# A nanobody against a plasmid stabilization protein

The target was a plasmid stabilization system protein from the Bacteroidota/Chlorobiota group, possibly a single domain of it. The site spanned a helical surface and a neighbouring strand, mixing hydrophobic side chains with charged ones, many of them acidic.

Target sequence: MRKIILSKRASKRLEKLLEYLEFEWSFKVKNDFIKQLDKSLKRIQKYPESCEQTRFVKGLHMLVVTKQTSLFYQFDSETITIVTLFDNRMNPDTLKKETA

Starting nanobody (VHH): QVQLVETGGGLVQPGGSLRLSCTASGFTFSRYSMNWVRQAPGKGLEWLSGISSNGRYTYYADSVKGRFTISRDNAKNTLYLQMNSLQPDDTAVYFCAKGFVYLGAGQLLQLGKIWGQGTQVTVSS

Computed backbone of the complex, before any changes:
Amino acid sequence: MRKIILSKRASKRLEKLLEYLEFEWSFKVKNDFIKQLDKSLKRIQKYPESCEQTRFVKGLHMLVVTKQTSLFYQFDSETITIVTLFDNRMNPDTLKKETA
Amino acid sequence: QVQLVETGGGLVQPGGSLRLSCTASGFTFSRYSMNWVRQAPGKGLEWLSGISSNGRYTYYADSVKGRFTISRDNAKNTLYLQMNSLQPDDTAVYFCAKGFVYLGAGQLLQLGKIWGQGTQVTVSS
Repeated sequence: MRKIILSKRASKRLEKLLEYLEFEWSFKVKNDFIKQLDKSLKRIQKYPESCEQTRFVKGLHMLVVTKQTSLFYQFDSETITIVTLFDNRMNPDTLKKETA
Repeated sequence: QVQLVETGGGLVQPGGSLRLSCTASGFTFSRYSMNWVRQAPGKGLEWLSGISSNGRYTYYADSVKGRFTISRDNAKNTLYLQMNSLQPDDTAVYFCAKGFVYLGAGQLLQLGKIWGQGTQVTVSS
């Protein structure tokens, strides 16, 4: 299986999202998200081409984790790199800036 | 700037106990879940335990369940790990961690870096 690597931007955003989910919602909401994240990451580790490519950037795929949260990743034979993430409850316009 | 300072390690005989402390500064400690991880010589990081931001929920790796107890005092910005029934396999540098996510089945997602120097625990007769 391919190794998961997060960009600095993706790592920072995910940490903030997890903090937000736990503090502003609940531990259960955060934990449920982590379970969905794990399931989604395992899927793309096995089938990295299964997610649709974005029309923004060649080779950039979108992984829908939940109704609110999508990850954007690239991959090669060895690794999956999570470039950024988007959550509907956060800033929707930020995606265009980060993927350009 | 984030600072995490681990203390309380040392040399202990098999079956002994140690209590580790981690003092946090540079961020709002009470808003973040926290974890303990360790690194044995020549090995990668091993996740041991996590605690929710308010301290209400705790969880443990199978290897330490029943022997280790995580706790926190948000008024003192301090995370604790009580370690009982220590064995030679517990020998490692121990770190408290912000931004680590345990995914299960031995998989750890690291969102942050190791901020502290860690504290050495050595279990030997």

All structures and effects on binding were computed, not measured, and may be mistaken. Numbering ran sequentially along each chain, with no antibody scheme.

In the binder's first loop, CDR1, Arg31 lay against target Glu19 and Phe23 and formed salt bridges with Glu19 and Glu24, while binder Tyr32 touched target Glu15 and Glu19. In CDR2, Ser52, Tyr57 and Tyr59 gathered around target Phe27, and Ser53 hydrogen-bonded to target Glu22. In CDR3, Lys98 paired with target Glu15, Val101 met target Ile34, Leu103 met target Asp38, and Leu109 and Leu111 reached target Leu6.

Each design was made from the best one so far, called the parent, and compared with it. Swaps were carried forward only when a design became the new parent.

## CDR1 and the glutamates around target Phe23

Swapping arginine 31 to isoleucine was predicted to be very harmful. The binder could no longer be placed reliably, so its new contacts were unknown. A short, branched, uncharged side chain could not have kept the salt bridges to target Glu19 and Glu24, which may explain the loss.

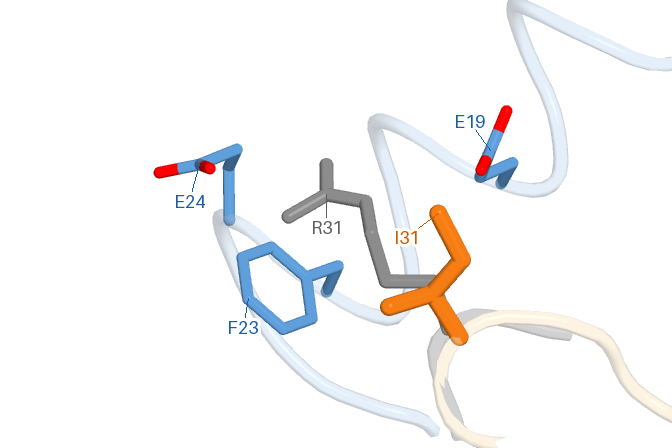
Arginine 31 to isoleucine near target Glu19, Phe23 and Glu24, with the old side chain gray, the new one orange and target residues blue. Dashes in these pictures mark polar contacts in a single prediction; a bond that most other predictions lack is treated as absent in the text.

With arginine 31 to tyrosine, computed binding went down. The ring still rested on target Phe23, but the salt bridges were gone. Binder Tyr32 gained a hydrogen bond to target Glu19 and lost contact with Glu15. Aromatic packing apparently could not stand in for charge pairing.

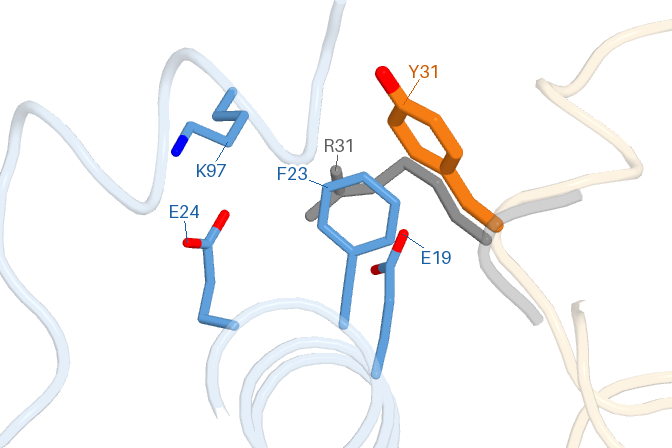
Arginine 31 to tyrosine, with target Glu19, Phe23, Glu24 and Lys97.

One design combined tyrosine 32 to threonine, serine 52 to methionine, serine 53 to alanine and leucine 111 to methionine, and was predicted to be harmful. Thr32 made no lasting contact, and Ala53 kept only the backbone hydrogen bond to target Glu22 while touching Phe23. Met52 added contact with target Glu22, and Met111 traded target Leu6 for Ser11 and Leu18. Binder Arg31 also lost its bridge to target Glu24. Lost polar bonds may have outweighed the new packing, but no single swap could be blamed.

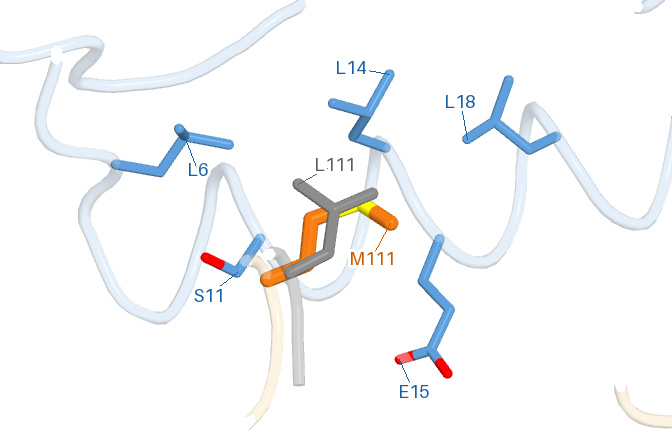
Leucine 111 to methionine among target Leu6, Ser11, Leu14, Glu15 and Leu18.

Arginine 31 to serine, tyrosine 32 to lysine, glycine 99 to aspartate and leucine 103 to arginine together sent computed binding sharply down. No dependable pose emerged. The set removed the Arg31 salt bridges and put an acid where glycine had grazed target Glu15, both plausible costs that could not be separated.

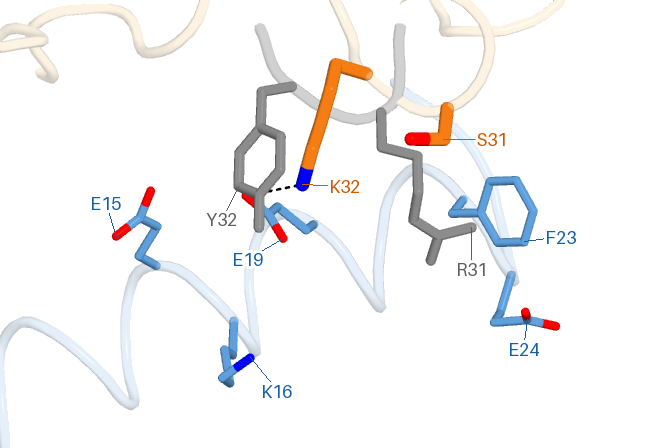
Tyrosine 32 to lysine and arginine 31 to serine, with target Glu15, Lys16, Glu19, Phe23 and Glu24.

Arginine 31 to methionine was predicted to be harmful. Methionine, long and flexible like arginine's stem, kept the contact with target Phe23 but had no charge to offer the glutamates. Elsewhere, binder Lys98 stopped packing against target Glu15, and binder Leu109 left target Leu6. A hydrophobic stem seemed to do only part of arginine's job.

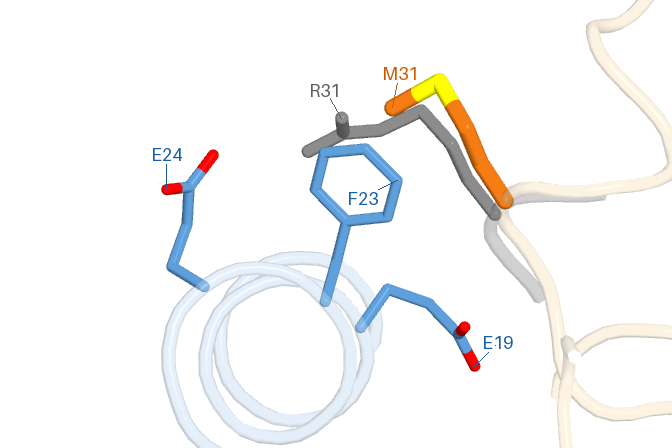
Arginine 31 to methionine beside target Glu19, Phe23 and Glu24.

## CDR3 and CDR1 across the helical surface

When valine 101 was swapped to phenylalanine, computed binding went down steeply. Valine had sat against target Ile34, whereas the ring lay against Glu15, Leu18 and Glu19 in a shifted pose. Binder Arg31 lost its hold on target Glu19, and binder Ser53 lost its backbone hydrogen bond to target Glu22. The ring was probably too bulky for valine's place, so its new contacts came at the other loops' expense.

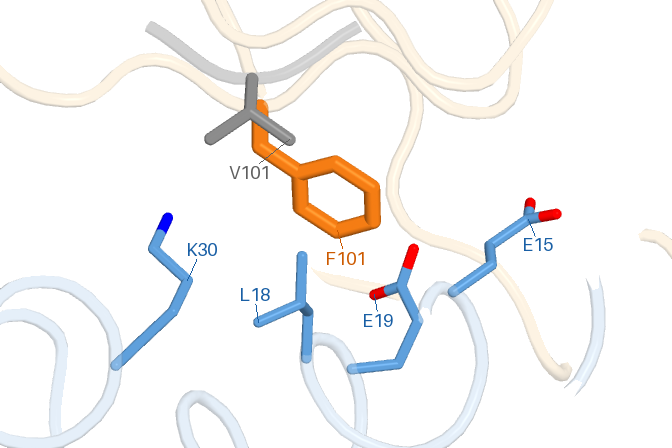
Valine 101 to phenylalanine, with the old binder laid onto the new pose beside target Glu15, Leu18, Glu19 and Lys30.

Leucine 103 to asparagine was predicted to be very harmful. Leucine had leaned on target Asp38, and with asparagine the binder's position became uncertain. Since the two are similar in size, the result suggested a need for nonpolar surface here, even beside a charged residue.

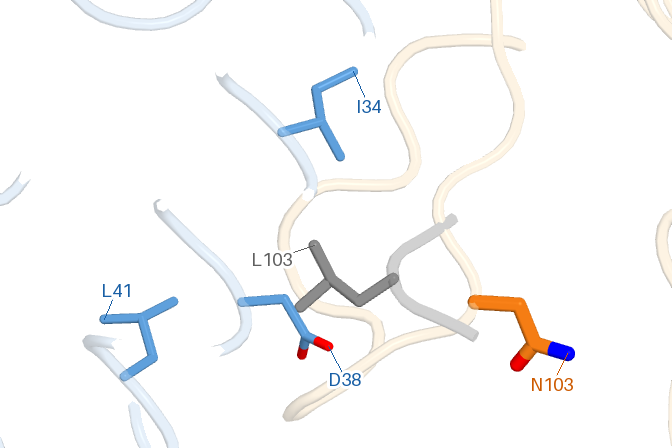
Leucine 103 to asparagine near target Ile34, Asp38 and Leu41.

Another design carried arginine 31 to serine, tyrosine 32 to lysine, asparagine 54 to aspartate and valine 101 to isoleucine, and its computed binding went down. Lys32 bridged to target Glu15 and Glu19, Ile101 reached target Leu18 as well as Ile34, and binder Gln107 gained a hydrogen bond to target Asp38. Against that, Ser31 hardly reached target Glu19, and Asp54 brought a negative charge near target Glu22. In this combination, a positive charge next door apparently failed to make up for losing arginine.

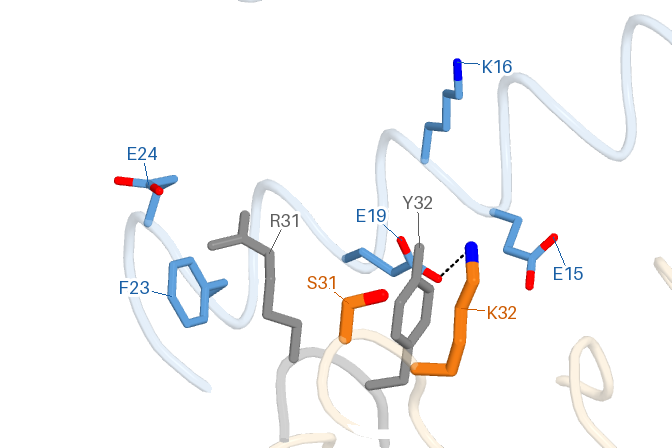
Tyrosine 32 to lysine and arginine 31 to serine, facing target Glu15, Lys16, Glu19, Phe23 and Glu24.

Swapping leucine 111 to asparagine drove computed binding far down. Leucine had nestled against target Leu6, Leu14 and Glu15, and the new design had no trustworthy pose. Burying an amide against two leucines would strip away its water without supplying hydrogen bonds, a likely reason for the drop.

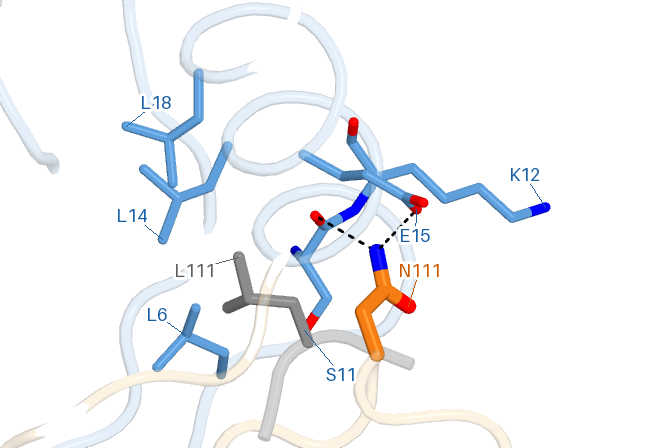
Leucine 111 to asparagine, with target Leu6, Ser11, Leu14, Glu15 and Leu18.

Arginine 31 to lysine was predicted to be harmful. Lysine kept the charge but only brushed target Glu19, with no salt bridges and no packing against Phe23. Charge alone therefore seemed insufficient. Arginine's longer reach and flat guanidinium group, which can donate several hydrogen bonds, probably suited this mixed acidic and aromatic patch.

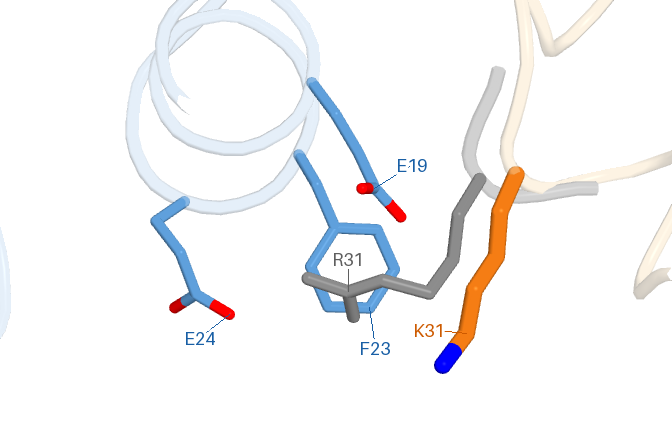
Arginine 31 to lysine near target Glu19, Phe23 and Glu24.

## Target Asp38 and the glutamate-rich helix

With glycine 104 to proline, computed binding went up, and this design became the parent. Glycine had made no consistent contact, whereas proline pressed against target Asp38. Neighbouring binder Ala105 gained a backbone hydrogen bond to that aspartate and contact with target Lys42. Binder Ser33 also bonded to target Glu22, although binder Leu109 left target Leu6. Proline restricts the backbone and may have held the loop in a shape that matched the helix.

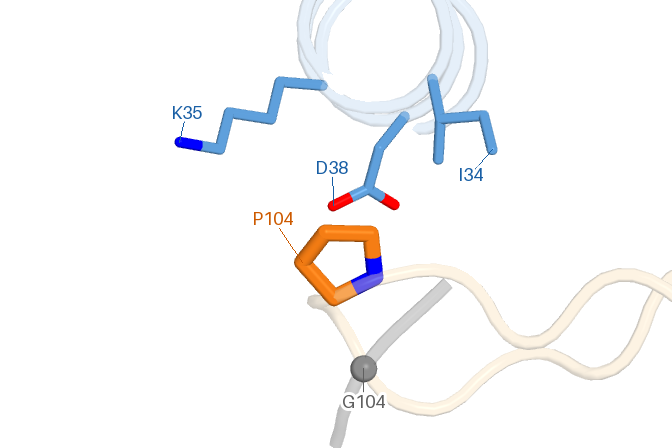
Glycine 104 to proline beside target Ile34, Lys35 and Asp38.

Tyrosine 32 to lysine was predicted to be harmless but brought no gain, so the parent stayed. Lysine formed salt bridges with target Glu15 and Glu19, where tyrosine had only packed, while binder Ser33 lost hydrogen bonds to target Glu22 and Lys30. These changes may have cancelled, and exposed salt bridges often add little because water competes for both partners.

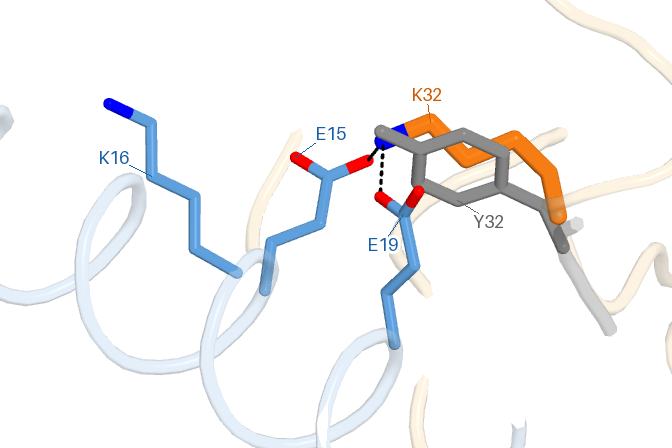
Tyrosine 32 to lysine, with target Glu15, Lys16 and Glu19.

Serine 53 to glycine, asparagine 54 to aspartate, alanine 105 to serine and lysine 113 to alanine were together predicted to be helpful, and all four passed into the new parent. Ser105 kept alanine's contacts and added a side-chain hydrogen bond to target Asp38. Gly53 retained only the backbone bond to target Glu22, Asp54 sat near that same acid, and binder Ser33 lost its bond to it. Position 113 had no stable contact before or after. The new hydroxyl was the most visible gain, though this design alone could not assign credit.

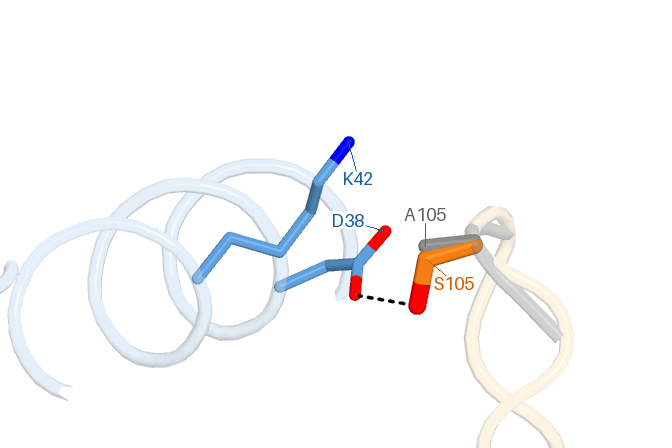
Alanine 105 to serine beside target Asp38 and Lys42.

On this parent, arginine 31 to phenylalanine sent computed binding far down. The ring touched target Phe23 but gave up both the packing and the salt bridge with Glu19. As with tyrosine and methionine, serving only the hydrophobic half of the patch appeared inadequate.

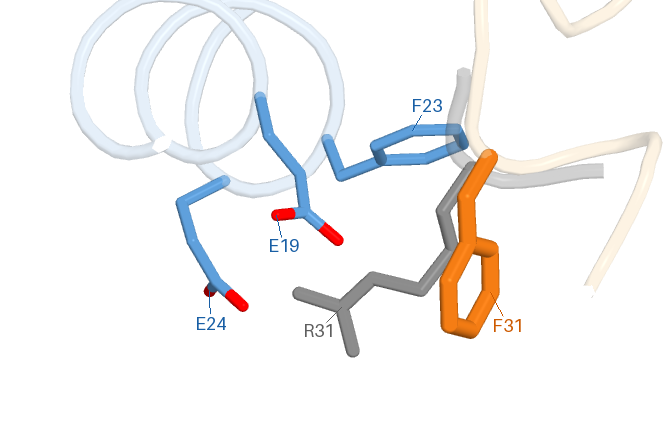
Arginine 31 to phenylalanine, with target Glu19, Phe23 and Glu24.

Returning serine 105 to alanine was predicted to be very harmful. The backbone bond to target Asp38 and the contact with Lys42 survived, but the side-chain hydrogen bond disappeared, and binder Leu111 lost touch with target Ser11. This reversal isolated one of the four earlier swaps. It suggested that gripping the aspartate with both backbone and hydroxyl mattered greatly in this parent.

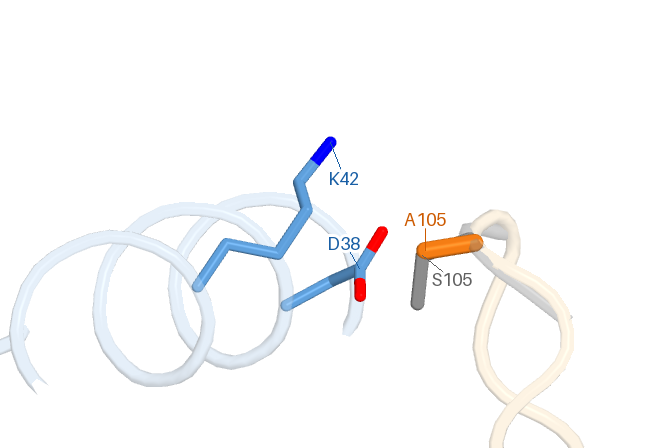
Serine 105 to alanine near target Asp38 and Lys42.

## The binder's tyrosines and the CDR3 flank

A design with tyrosine 32 to tryptophan, aspartate 54 to asparagine, tyrosine 57 to serine and leucine 103 to lysine saw computed binding go down sharply. Its pose was too uncertain to interpret. It removed a ring from target Phe27 and a leucine from target Asp38. The latter echoed the earlier losses at position 103, but any of the four swaps could have contributed.

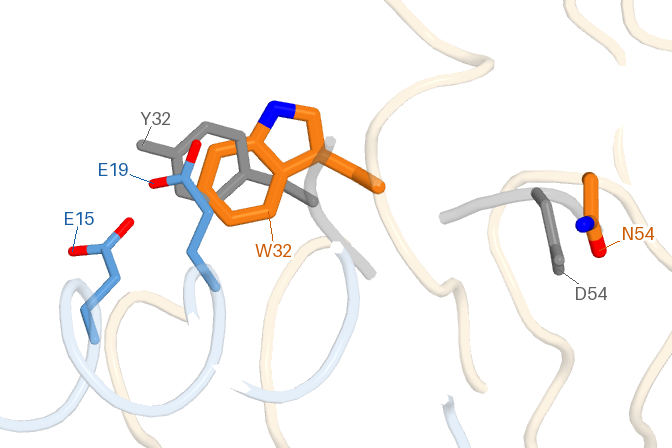
Tyrosine 32 to tryptophan and aspartate 54 to asparagine, with target Glu15 and Glu19.

Tyrosine 32 to glutamine left computed binding about level and was not kept. Glutamine stayed against target Glu15 but no longer reached Glu19. Together with the single lysine swap, this suggested that position 32 did not need a ring.

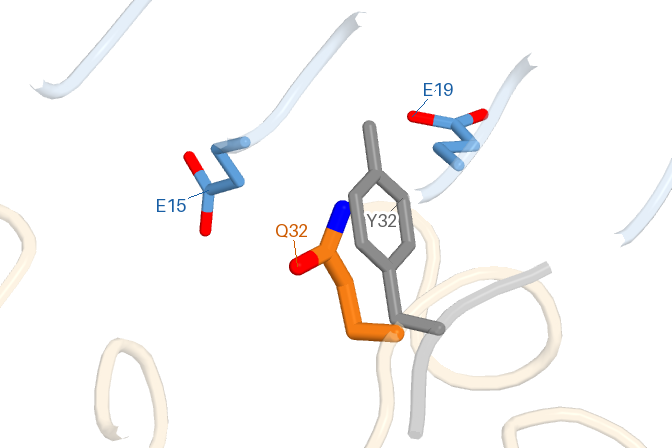
Tyrosine 32 to glutamine beside target Glu15 and Glu19.

Glutamine 110 to asparagine was predicted to be helpful, and the design became the parent. Glutamine had skimmed target Ser11, and the shorter amide made only glancing contact with Leu6 and Ser11. These contacts did not explain the gain.

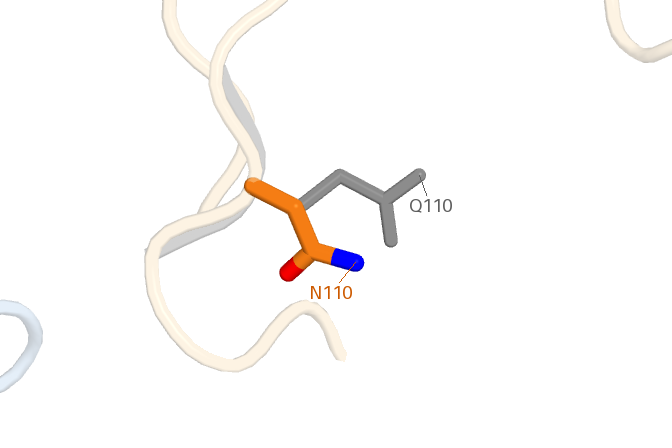
Glutamine 110 to asparagine, with no target residue near enough to be drawn.

Tyrosine 57 to phenylalanine was predicted to be harmless, with no advantage over the parent, which was retained. Either ring lay against target Phe27, so the hydroxyl appeared dispensable.

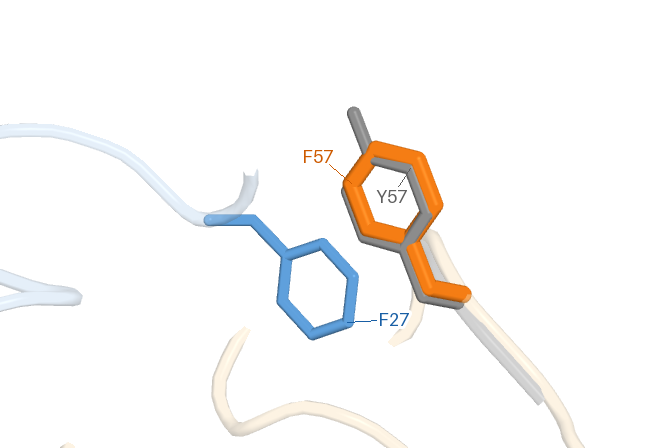
Tyrosine 57 to phenylalanine beside target Phe27.

## The whole interface

The best design carried serine 53 to glycine, asparagine 54 to aspartate, glycine 104 to proline, alanine 105 to serine, glutamine 110 to asparagine and lysine 113 to alanine. Its computed binding was far above that of the starting nanobody, and its interface was modelled with confidence.

Final sequence: QVQLVETGGGLVQPGGSLRLSCTASGFTFSRYSMNWVRQAPGKGLEWLSGISGDGRYTYYADSVKGRFTISRDNAKNTLYLQMNSLQPDDTAVYFCAKGFVYLPSGQLLNLGAIWGQGTQVTVSS

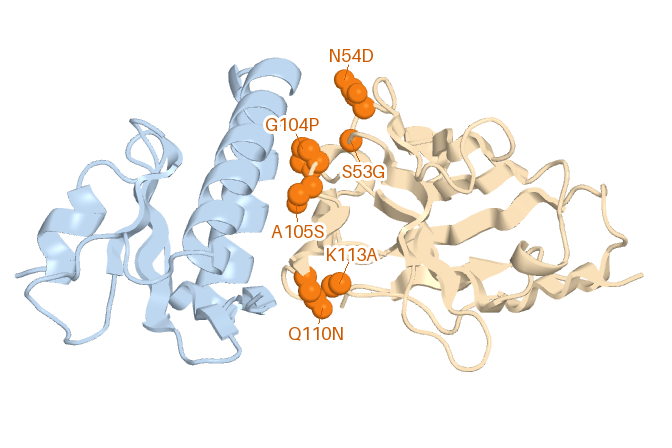
The whole final complex, with the target pale blue, the binder pale orange and side chains that differ from the start as orange spheres.

The predictions favored arginine at binder position 31, where it engaged both target Glu19 and Phe23 and outperformed every replacement tried. Around target Asp38, they favored leucine at binder position 103, proline at 104 and a hydrogen-bonding serine at 105. They also favored leucine at binder position 111, against target Leu6 and Leu14, and asparagine at 110 for reasons the contacts left open. Binder Tyr57 and Tyr59 covered target Phe27, with phenylalanine serving about equally well at 57, while position 32 accepted tyrosine, lysine or glutamine.

The changes to avoid, according to the predictions, were replacing binder Arg31, even with lysine, putting a polar amide in place of Leu103 or Leu111, removing the Ser105 hydroxyl, and crowding position 101 with a large ring.